The target is homoarginine-6-hydroxylase 2-ODD-C23.2 from Arabidopsis thaliana.

Target sequence: MVIYHRKVVFTYVRAKRFYHFLNIEMVTDFKSLLPVIDISPLLAKCDDFDMAEDAGVVEVVGKLDRACRDVGFFYVIGHGISDDLINKVKEMTHQFFELPYEEKLKIKITPTAGYRGYQRIGVNFTSGKQDMHEAIDCYREFKQGKHGDIGKVLEGPNQWPGNPQEYKDLMEKYIKLCTDLSRNILRGISLALGGSPYEFEGKMLRDPFWVMRIIGYPGVNQENVIGCGAHTDYGLLTLINQDDDKTALQVKNVDGDWIPAIPIPGSFICNIGDMLTILSNGVYQSTLHKVINNSPKYRVCVAFFYETNFEAEVEPLDIFKEKHPRKETSQVAKRVVYGQHLINKVLTTFANLVENS

Starting minibinder sequence: SEELIKQADWLLLEVKYLIFEARMLMEQGDLEEARRLLQEATELINKAQEIVDRALKLNPDSEEAKRLLEEVKKLIDRLEQLLEEIKN

This is the structural model for those sequences.
Amino acid sequence: MVIYHRKVVFTYVRAKRFYHFLNIEMVTDFKSLLPVIDISPLLAKCDDFDMAEDAGVVEVVGKLDRACRDVGFFYVIGHGISDDLINKVKEMTHQFFELPYEEKLKIKITPTAGYRGYQRIGVNFTSGKQDMHEAIDCYREFKQGKHGDIGKVLEGPNQWPGNPQEYKDLMEKYIKLCTDLSRNILRGISLALGGSPYEFEGKMLRDPFWVMRIIGYPGVNQENVIGCGAHTDYGLLTLINQDDDKTALQVKNVDGDWIPAIPIPGSFICNIGDMLTILSNGVYQSTLHKVINNSPKYRVCVAFFYETNFEAEVEPLDIFKEKHPRKETSQVAKRVVYGQHLINKVLTTFANLVENS
Amino acid sequence: SEELIKQADWLLLEVKYLIFEARMLMEQGDLEEARRLLQEATELINKAQEIVDRALKLNPDSEEAKRLLEEVKKLIDRLEQLLEEIKN
């Protein structure tokens, strides 16, 4: 209690030293630990115009900067989203994936459904290798015509499960909370980069698109089954809500080693994506990660992807070009049109559906 | 309507950004540019207040519009404070 109240929580160095002092054989290597960041001081002030000067905010911003420069993955605690909601999202997702295949197919992904809906095991590929998972793909809904011809591919409503009956209302509430949380974390990241709190809420960023993948990983009797192949996330920030009782997510650290992202109950796992790498002028690098399943138990993961505006043309922000001038690498200089890249990825990932439509 | 609330919220975000930049310029001693940004922020906050007032007229019980009105008042006070600091 006292140690936790002093905000001397799970620091990489302190946790390792404490376990060694007690001679506990279960202590993990420092290279195998992801940072744990209590963001409650940031959230308490994130709407205040003086937030940048608050001592609690400054402390959180320092932790965010170190995590994003190092591994690009961290646990988020003190985020204000209730344990009941986080757990209910996973529980209802388990209930849906436990339904007979014919029931899940009622919301199957199709081109006419805007590539929204259920995907059976074995239709997803990463780097040419089959991913052993099933999923529901959801995207931010938008008015017909809002995003021109490019956006027509994704027009239409999300296909939410009707069983459990409350699923849609729960998930829409959850998405709103994740959107707000991601925006507030990005204010801390903006300060960490030396900008104003609002650099990721500029004209091309302040009406963000979002993607949600609701993923089920079947139990396996084999070792090292690929649940999801190695990749980086495309957007700005990802919030991961996963089952607490199995470690399957692996993250590539700066030394090139794959480390486990051990679940911490009540936390989100948070990581940066490719668009943030571009916008930060390469200061923060998106991180390779994969899912390797070794468990006979079914595992659920709900991934929320906070993105740019759909029509954003993404390039390094001027303030970050000034504060962090590039002399070392050419790979971040390219301008990217987010919506076009998203559509290309959607069509390529589901080539089966494109070929059959 | 919800459209008025969204418009006001975006204007208030722009105001907060301008205040942040103006304060950084004041710390650097560039008071002319800081004053210019604070004057631009003042124009935007007045527009936001008008929009919030319209939203409250359409729905007097809107809790979000009431919240935005309180935020407008706080930002007006802050802008007046900063403009006075530049004079001294």

All structures and outcomes here are computed predictions, not measurements, and real binding may differ.

Problem: How does the starting binder respond to Lys16→Met/Arg78→Lys?

Solution: It comes out far behind in the prediction, so the start remains the incumbent. Lys16, in helix 1, originally rests on target Tyr198, while Arg78, in helix 3, touches target Phe49 and forms a salt bridge with target Asp50. The variant cannot be placed reliably, and either mutation could be responsible.

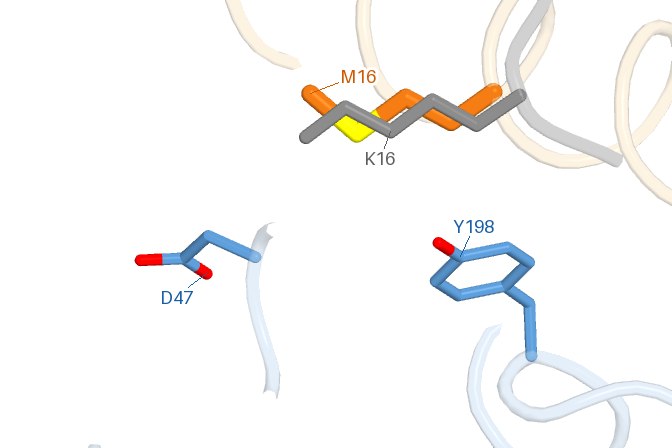
Lys16→Met is shown with Asp47 and Tyr198, the old side chain gray, the new one orange and the target residues blue. These views use one predicted model apiece and draw its polar contacts as dashes; only those that persist from model to model count as bonds in the text.

Problem: What happens with Lys6→Arg/Asp9→Glu, which lengthens two helix 1 side chains without changing their charges?

Solution: The pair edges ahead and becomes the incumbent. Arg6 stays near the positive target Arg140 and also approaches target Lys146, while position 9 makes no lasting contact either way. These contacts do not explain the gain.

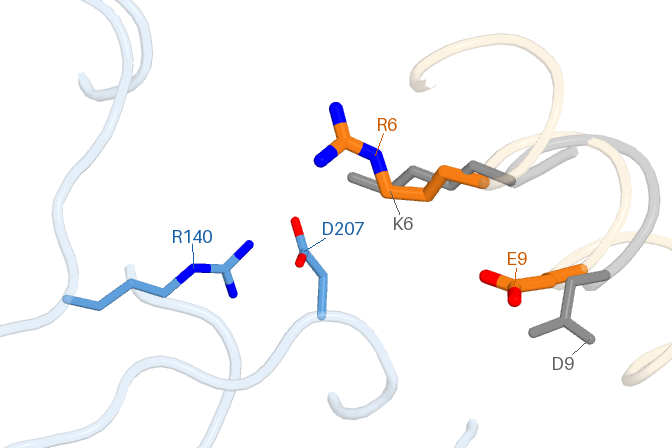
Lys6→Arg/Asp9→Glu appears with target Arg140 and Asp207.

Problem: What does Arg6→Lys/Phe20→Leu do?

Solution: This step falls far behind and is dropped. Phe20, in helix 1, lies against target loop residues Ser196 and Pro197, and the variant has no dependable placement. Since the start tolerates Lys6, losing the ring is the likelier cause: flat aromatic faces stack well against proline.

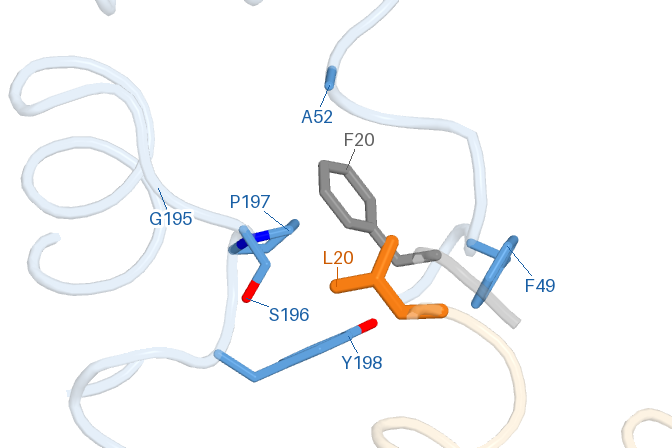
Phe20→Leu is drawn with target Phe49, Ala52 and Gly195 through Tyr198.

Problem: How does Phe20→Thr/Glu27→His fare?

Solution: It too lands far behind, leaving the incumbent in place. Replacing Glu27, in helix 1, removes a negative charge near target Glu53, yet no convincing complex emerges. Small, polar threonine probably cannot cover target Pro197 as phenylalanine does, though His27 may contribute.

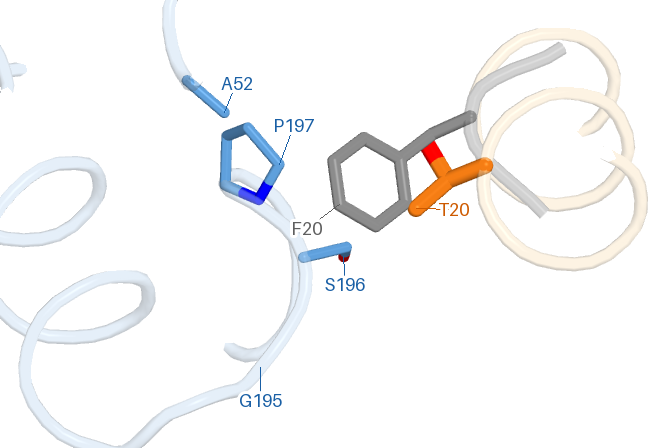
Phe20→Thr is shown with target Ala52, Gly195, Ser196 and Pro197.

Problem: What follows from Arg6→Lys/Leu75→Phe?

Solution: The prediction puts it slightly ahead, and both mutations are kept. Lys6 gains a salt bridge with target Asp207, while Phe75, in helix 3, meets target Phe49 as leucine does. Either could help, despite binder Glu71 now approaching the similarly charged target Asp47.

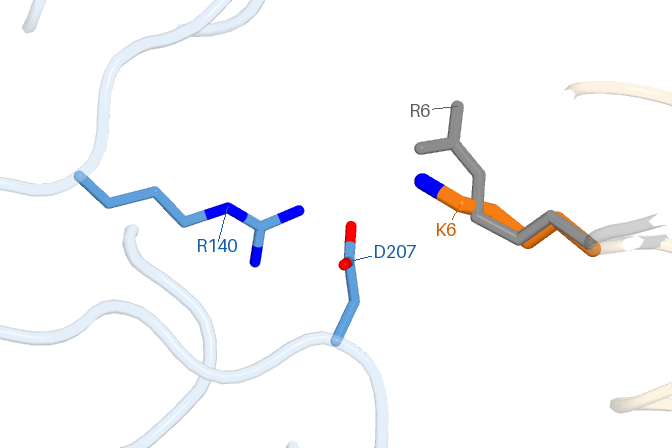
Arg6→Lys appears with target Arg140 and Asp207.

Problem: Where does Ile19→Phe/Phe75→Leu leave the design?

Solution: It comes out about level, so the incumbent stays. Position 19, in helix 1, loses target Phe49, while Leu75 keeps that contact. Binder Lys16 now reaches Phe49 too, and binder Arg23 and Arg78 pair with target Asp50, perhaps offsetting the loss.

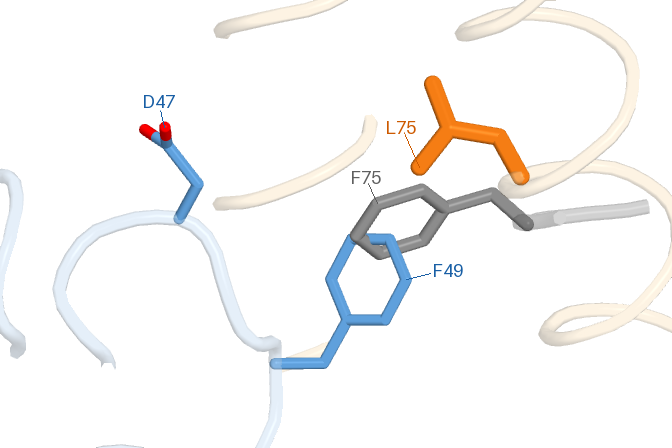
Phe75→Leu is drawn with target Asp47 and Phe49.

Problem: What is the effect of Phe20→Tyr/Phe75→Leu?

Solution: This variant comes out ahead in the prediction and takes over. Tyr20 keeps an aromatic ring against target Ser196 and Pro197, and Leu75 still touches target Phe49. Binder Lys6 and Glu71 each shed a like-charged target neighbour, which may help, but neither mutation can be credited alone.

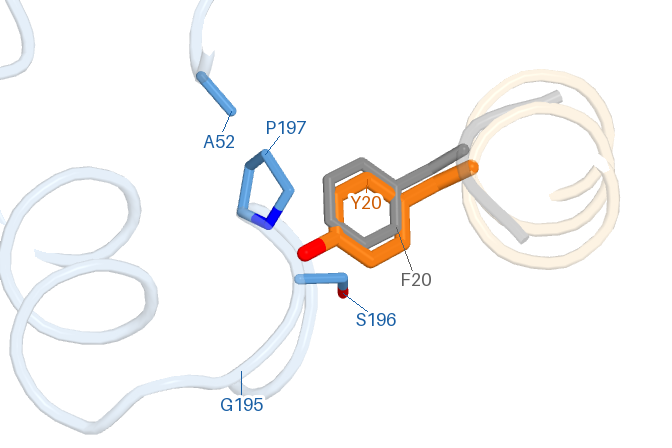
Phe20→Tyr is shown with target Ala52, Gly195, Ser196 and Pro197.

Problem: How does Tyr20→Phe/Met24→Tyr compare?

Solution: It trails far behind and is discarded. Met24, in helix 1, has no regular target partner, yet the variant's position becomes uncertain. Phe20 is accommodated in earlier designs, so suspicion falls on the bulky Tyr24.

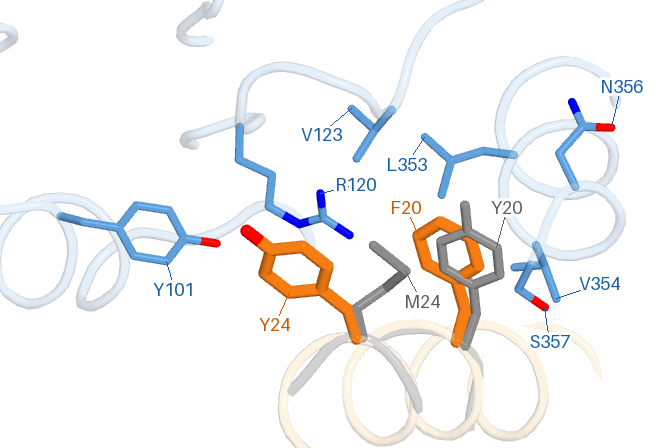
Tyr20→Phe/Met24→Tyr appears with target Tyr101, Arg120, Val123 and Leu353, the old binder overlaid on the new pose.

Problem: What comes of Glu9→Trp/Tyr20→Phe?

Solution: The design comes out behind, and the incumbent holds. Trp9 gains a contact with target Arg183 and Phe20 retains target Ser196 and Pro197. Although two salt bridges form elsewhere, binder Trp10 loses target Asp207 and binder Leu13 loses target Arg206, suggesting that the new packing comes at the expense of the old.

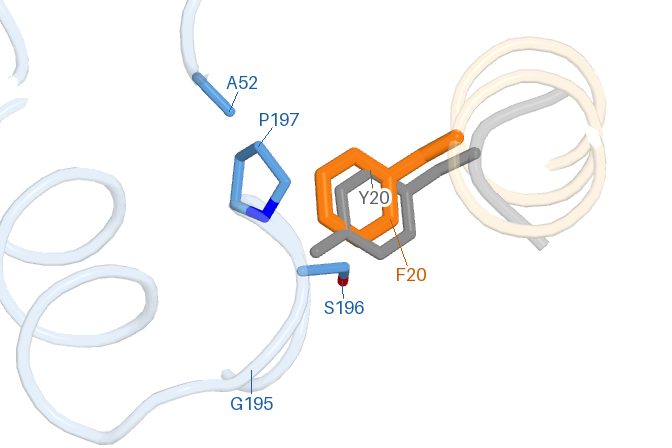
Tyr20→Phe is drawn with target Ala52, Gly195, Ser196 and Pro197.

Problem: What does Lys16→Ile do alone?

Solution: It drops the design far behind and is rejected. Lys16 lies along target Tyr198 near the positive target Arg187, but removing that possible repulsion leaves no trustworthy pose. With methionine also in a losing variant, lysine's flexible stem and charged tip may both matter beside the tyrosine ring.

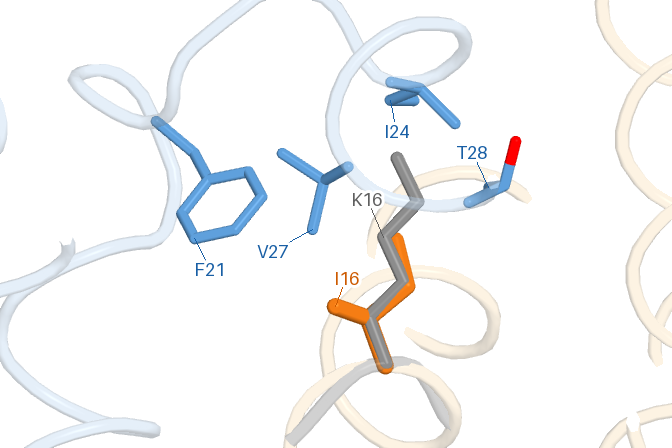
Lys16→Ile is shown with target Phe21, Ile24, Val27 and Thr28, the old binder overlaid on the new pose.

Problem: How does the binder take Tyr20→Phe/Lys74→Arg?

Solution: The prediction places it behind, so neither mutation stays. Phe20 keeps tyrosine's partners, but position 74, in helix 3, loses its glancing contact with target Phe49, and binder Leu75 leaves that ring too. Reduced coverage of Phe49 or the missing hydroxyl could be the cost.

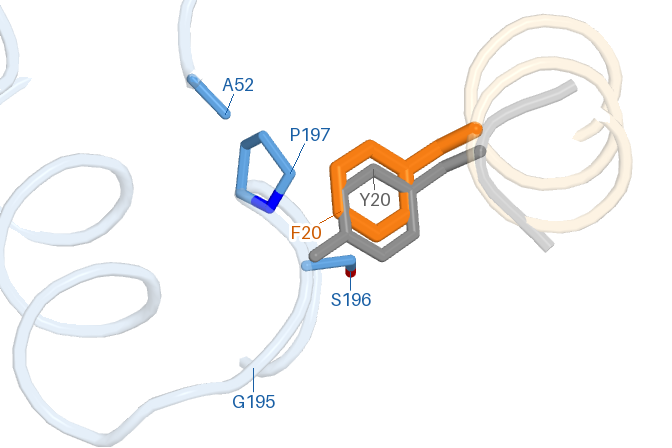
Tyr20→Phe appears with target Ala52, Gly195, Ser196 and Pro197.

Problem: What happens when Tyr20→Trp enlarges the ring?

Solution: It moves slightly ahead and becomes the incumbent. Trp20 holds target Ser196 and Pro197 and also reaches target Ala52, so its broader surface plausibly supplies the gain. Meanwhile, binder Arg23 gains contact with target Phe49 as binder Leu75 loses it.

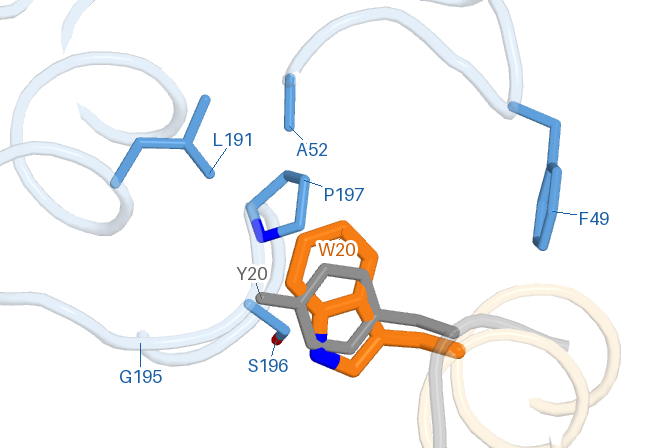
Tyr20→Trp is drawn with target Phe49, Ala52, Ser196 and Pro197.

Problem: How does Ile19→Leu/Trp20→Phe turn out?

Solution: This step finishes behind and is set aside. Leu19 still meets target Phe49, but Phe20 gives up target Ala52. Binder Leu13 also loses target Tyr198 and Glu201, and binder Glu21 nears the negative target Glu199, suggesting a less favorable seating of helix 1.

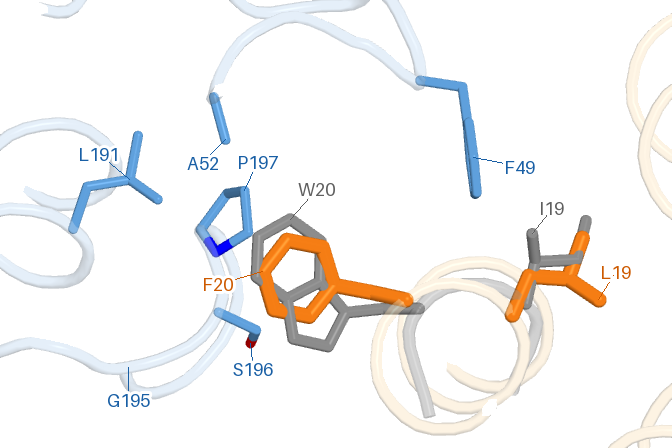
Ile19→Leu/Trp20→Phe is shown with target Phe49, Ala52, Ser196 and Pro197.

Problem: What about Trp20→Phe/Gln81→Arg?

Solution: It ends far behind, and the incumbent stands. Position 20 loses target Ala52, and binder Ile19 and Arg23 leave target Phe49, although binder Leu75 returns to it and binder Glu14 pairs with target Arg206. Position 81, in helix 3, has no persistent contact before or after, and the size of the drop is unexplained.

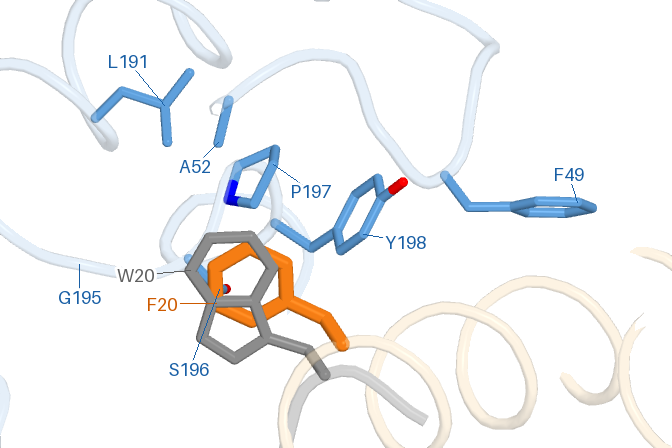
Trp20→Phe appears with target Phe49, Ala52 and Gly195 through Tyr198.

Problem: Where does Glu14→Asp/Trp20→Phe land?

Solution: Slightly ahead in the prediction, and both mutations carry forward. Asp14, in helix 1, forms a salt bridge with target Arg206 that the incumbent's Glu14 lacks, while the same Ala52 and Phe49 contacts disappear as in the previous step. Glutamate makes that bridge in two losing variants, so any advantage may lie in aspartate's shorter reach.

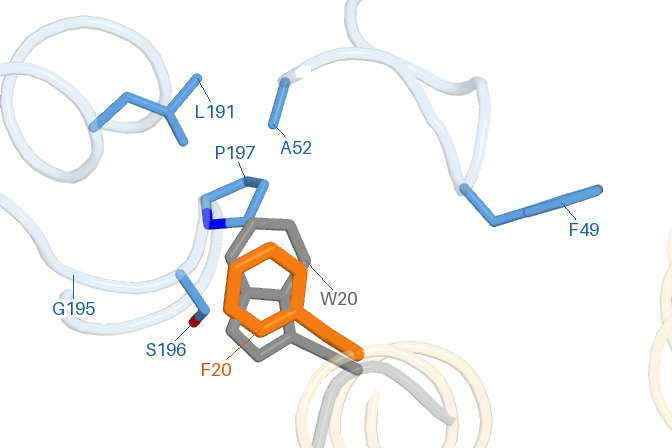
Trp20→Phe is drawn with target Phe49, Ala52, Ser196 and Pro197.

Problem: What results from Leu13→Tyr/Asp14→Glu?

Solution: The pair falls far behind and is not retained. In the incumbent, Leu13 of helix 1 nestles among target Tyr198, Glu201 and Arg206, beside the Asp14 salt bridge, whereas the variant finds no reliable pose. Glu14 is tolerated earlier, so tyrosine is probably too bulky for this space.

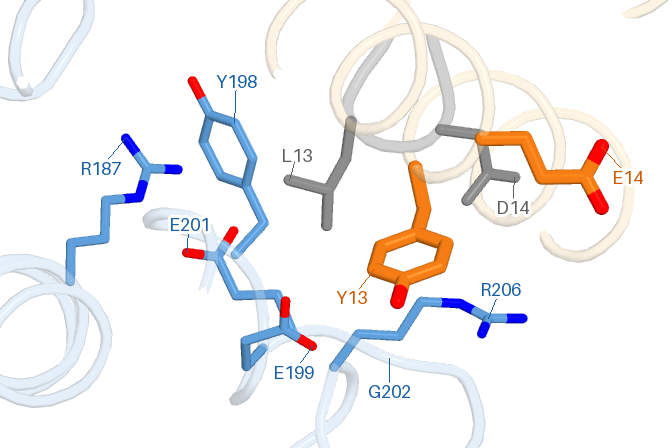
Leu13→Tyr/Asp14→Glu is shown with target Arg187, Tyr198, Glu201 and Arg206.

Problem: How does Lys6→Glu/Asp14→Glu perform?

Solution: It comes out far behind, leaving the incumbent unchanged. Lys6 sits near target Arg140 and Lys146, which might seem to invite an acid, but the modelled complex becomes uncertain. Repulsion from target Asp207, an earlier partner of Lys6, is one possible reason, and changing Asp14 may add to it.

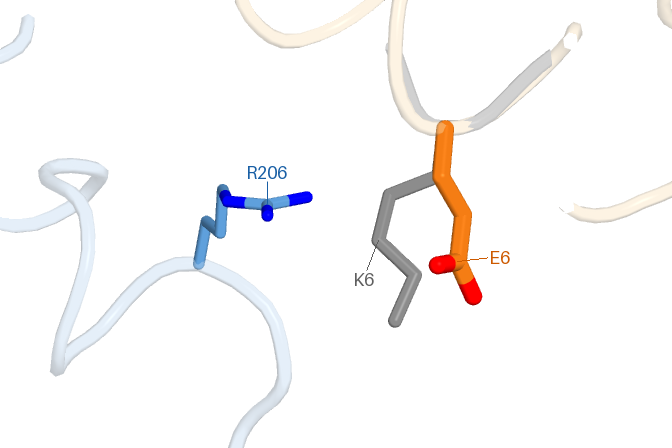
Lys6→Glu appears with target Arg206, the old binder overlaid on the new pose.

Problem: What does Glu9→Asp/Glu21→Tyr/Leu75→Ala bring?

Solution: The design comes out far ahead in the prediction, and all three mutations are kept. Where Glu21 of helix 1 has no stable partner, Tyr21 lies against target Ser196 and Ile319 and hydrogen-bonds to the Ser196 backbone and target Glu199. Asp9 remains unengaged and Ala75 still touches target Phe49, now joined by binder Lys16 and Ile19, while binder Tyr17 loses Ser196. Tyr21 looks like the main contributor, though no variant isolates it.

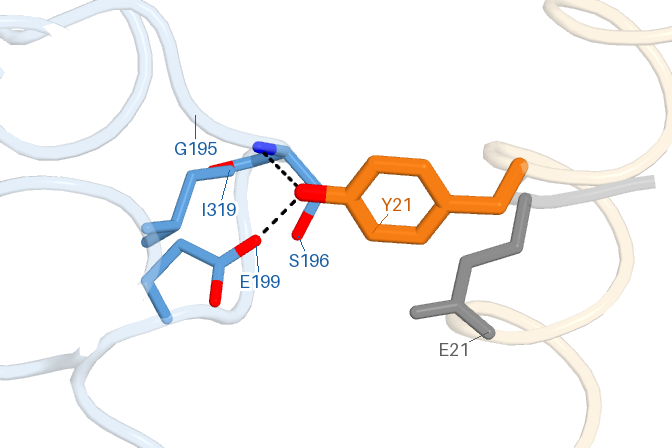
Glu21→Tyr is drawn with target Gly195, Ser196, Glu199 and Ile319.

This design is the overall best, far ahead of the start and with a confidently predicted interface. Its net mutations are Glu14→Asp/Glu21→Tyr/Leu75→Ala.

Final sequence: SEELIKQADWLLLDVKYLIFYARMLMEQGDLEEARRLLQEATELINKAQEIVDRALKLNPDSEEAKRLLEEVKKAIDRLEQLLEEIKN

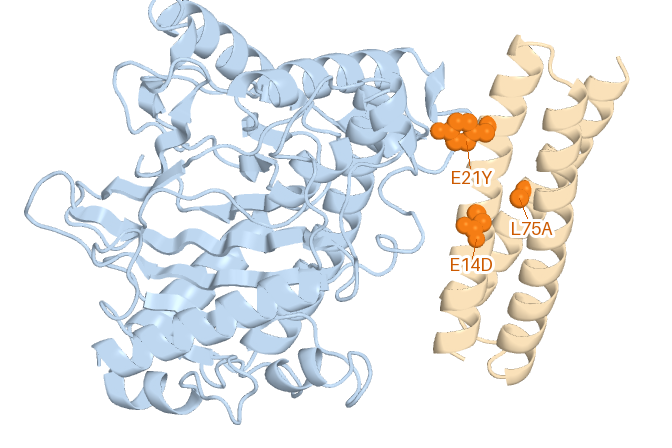
The final complex shows the target in pale blue and the binder in pale orange, with side chains that differ from the start as orange spheres.

The predictions favor a binder that lays helix 1 along the target loop from Gly195 to Asp207. Binder Trp10 covers target Arg206 and Asp207, a short acid at 14 pairs with Arg206, and binder Leu13, Lys16 and Tyr17 gather around target Tyr198. Position 20 appears to need an aromatic ring against target Pro197, with tryptophan slightly ahead of tyrosine and phenylalanine sufficient in the best design. At 21, tyrosine offers both packing and hydrogen bonds. On the other loop, binder Lys16, Ile19, Ala75 and Arg78 surround target Phe49, with position 75 accepting nonpolar side chains of several sizes, while arginines at 23 and 78 complement the target's acidic Asp50 and Glu53 patch.

The predictions disfavor isoleucine at binder position 16. Less certainly, because these mutations come in pairs, they also argue against methionine there, nonaromatic residues at 20, tyrosine at 13 or 24, and an acid at 6.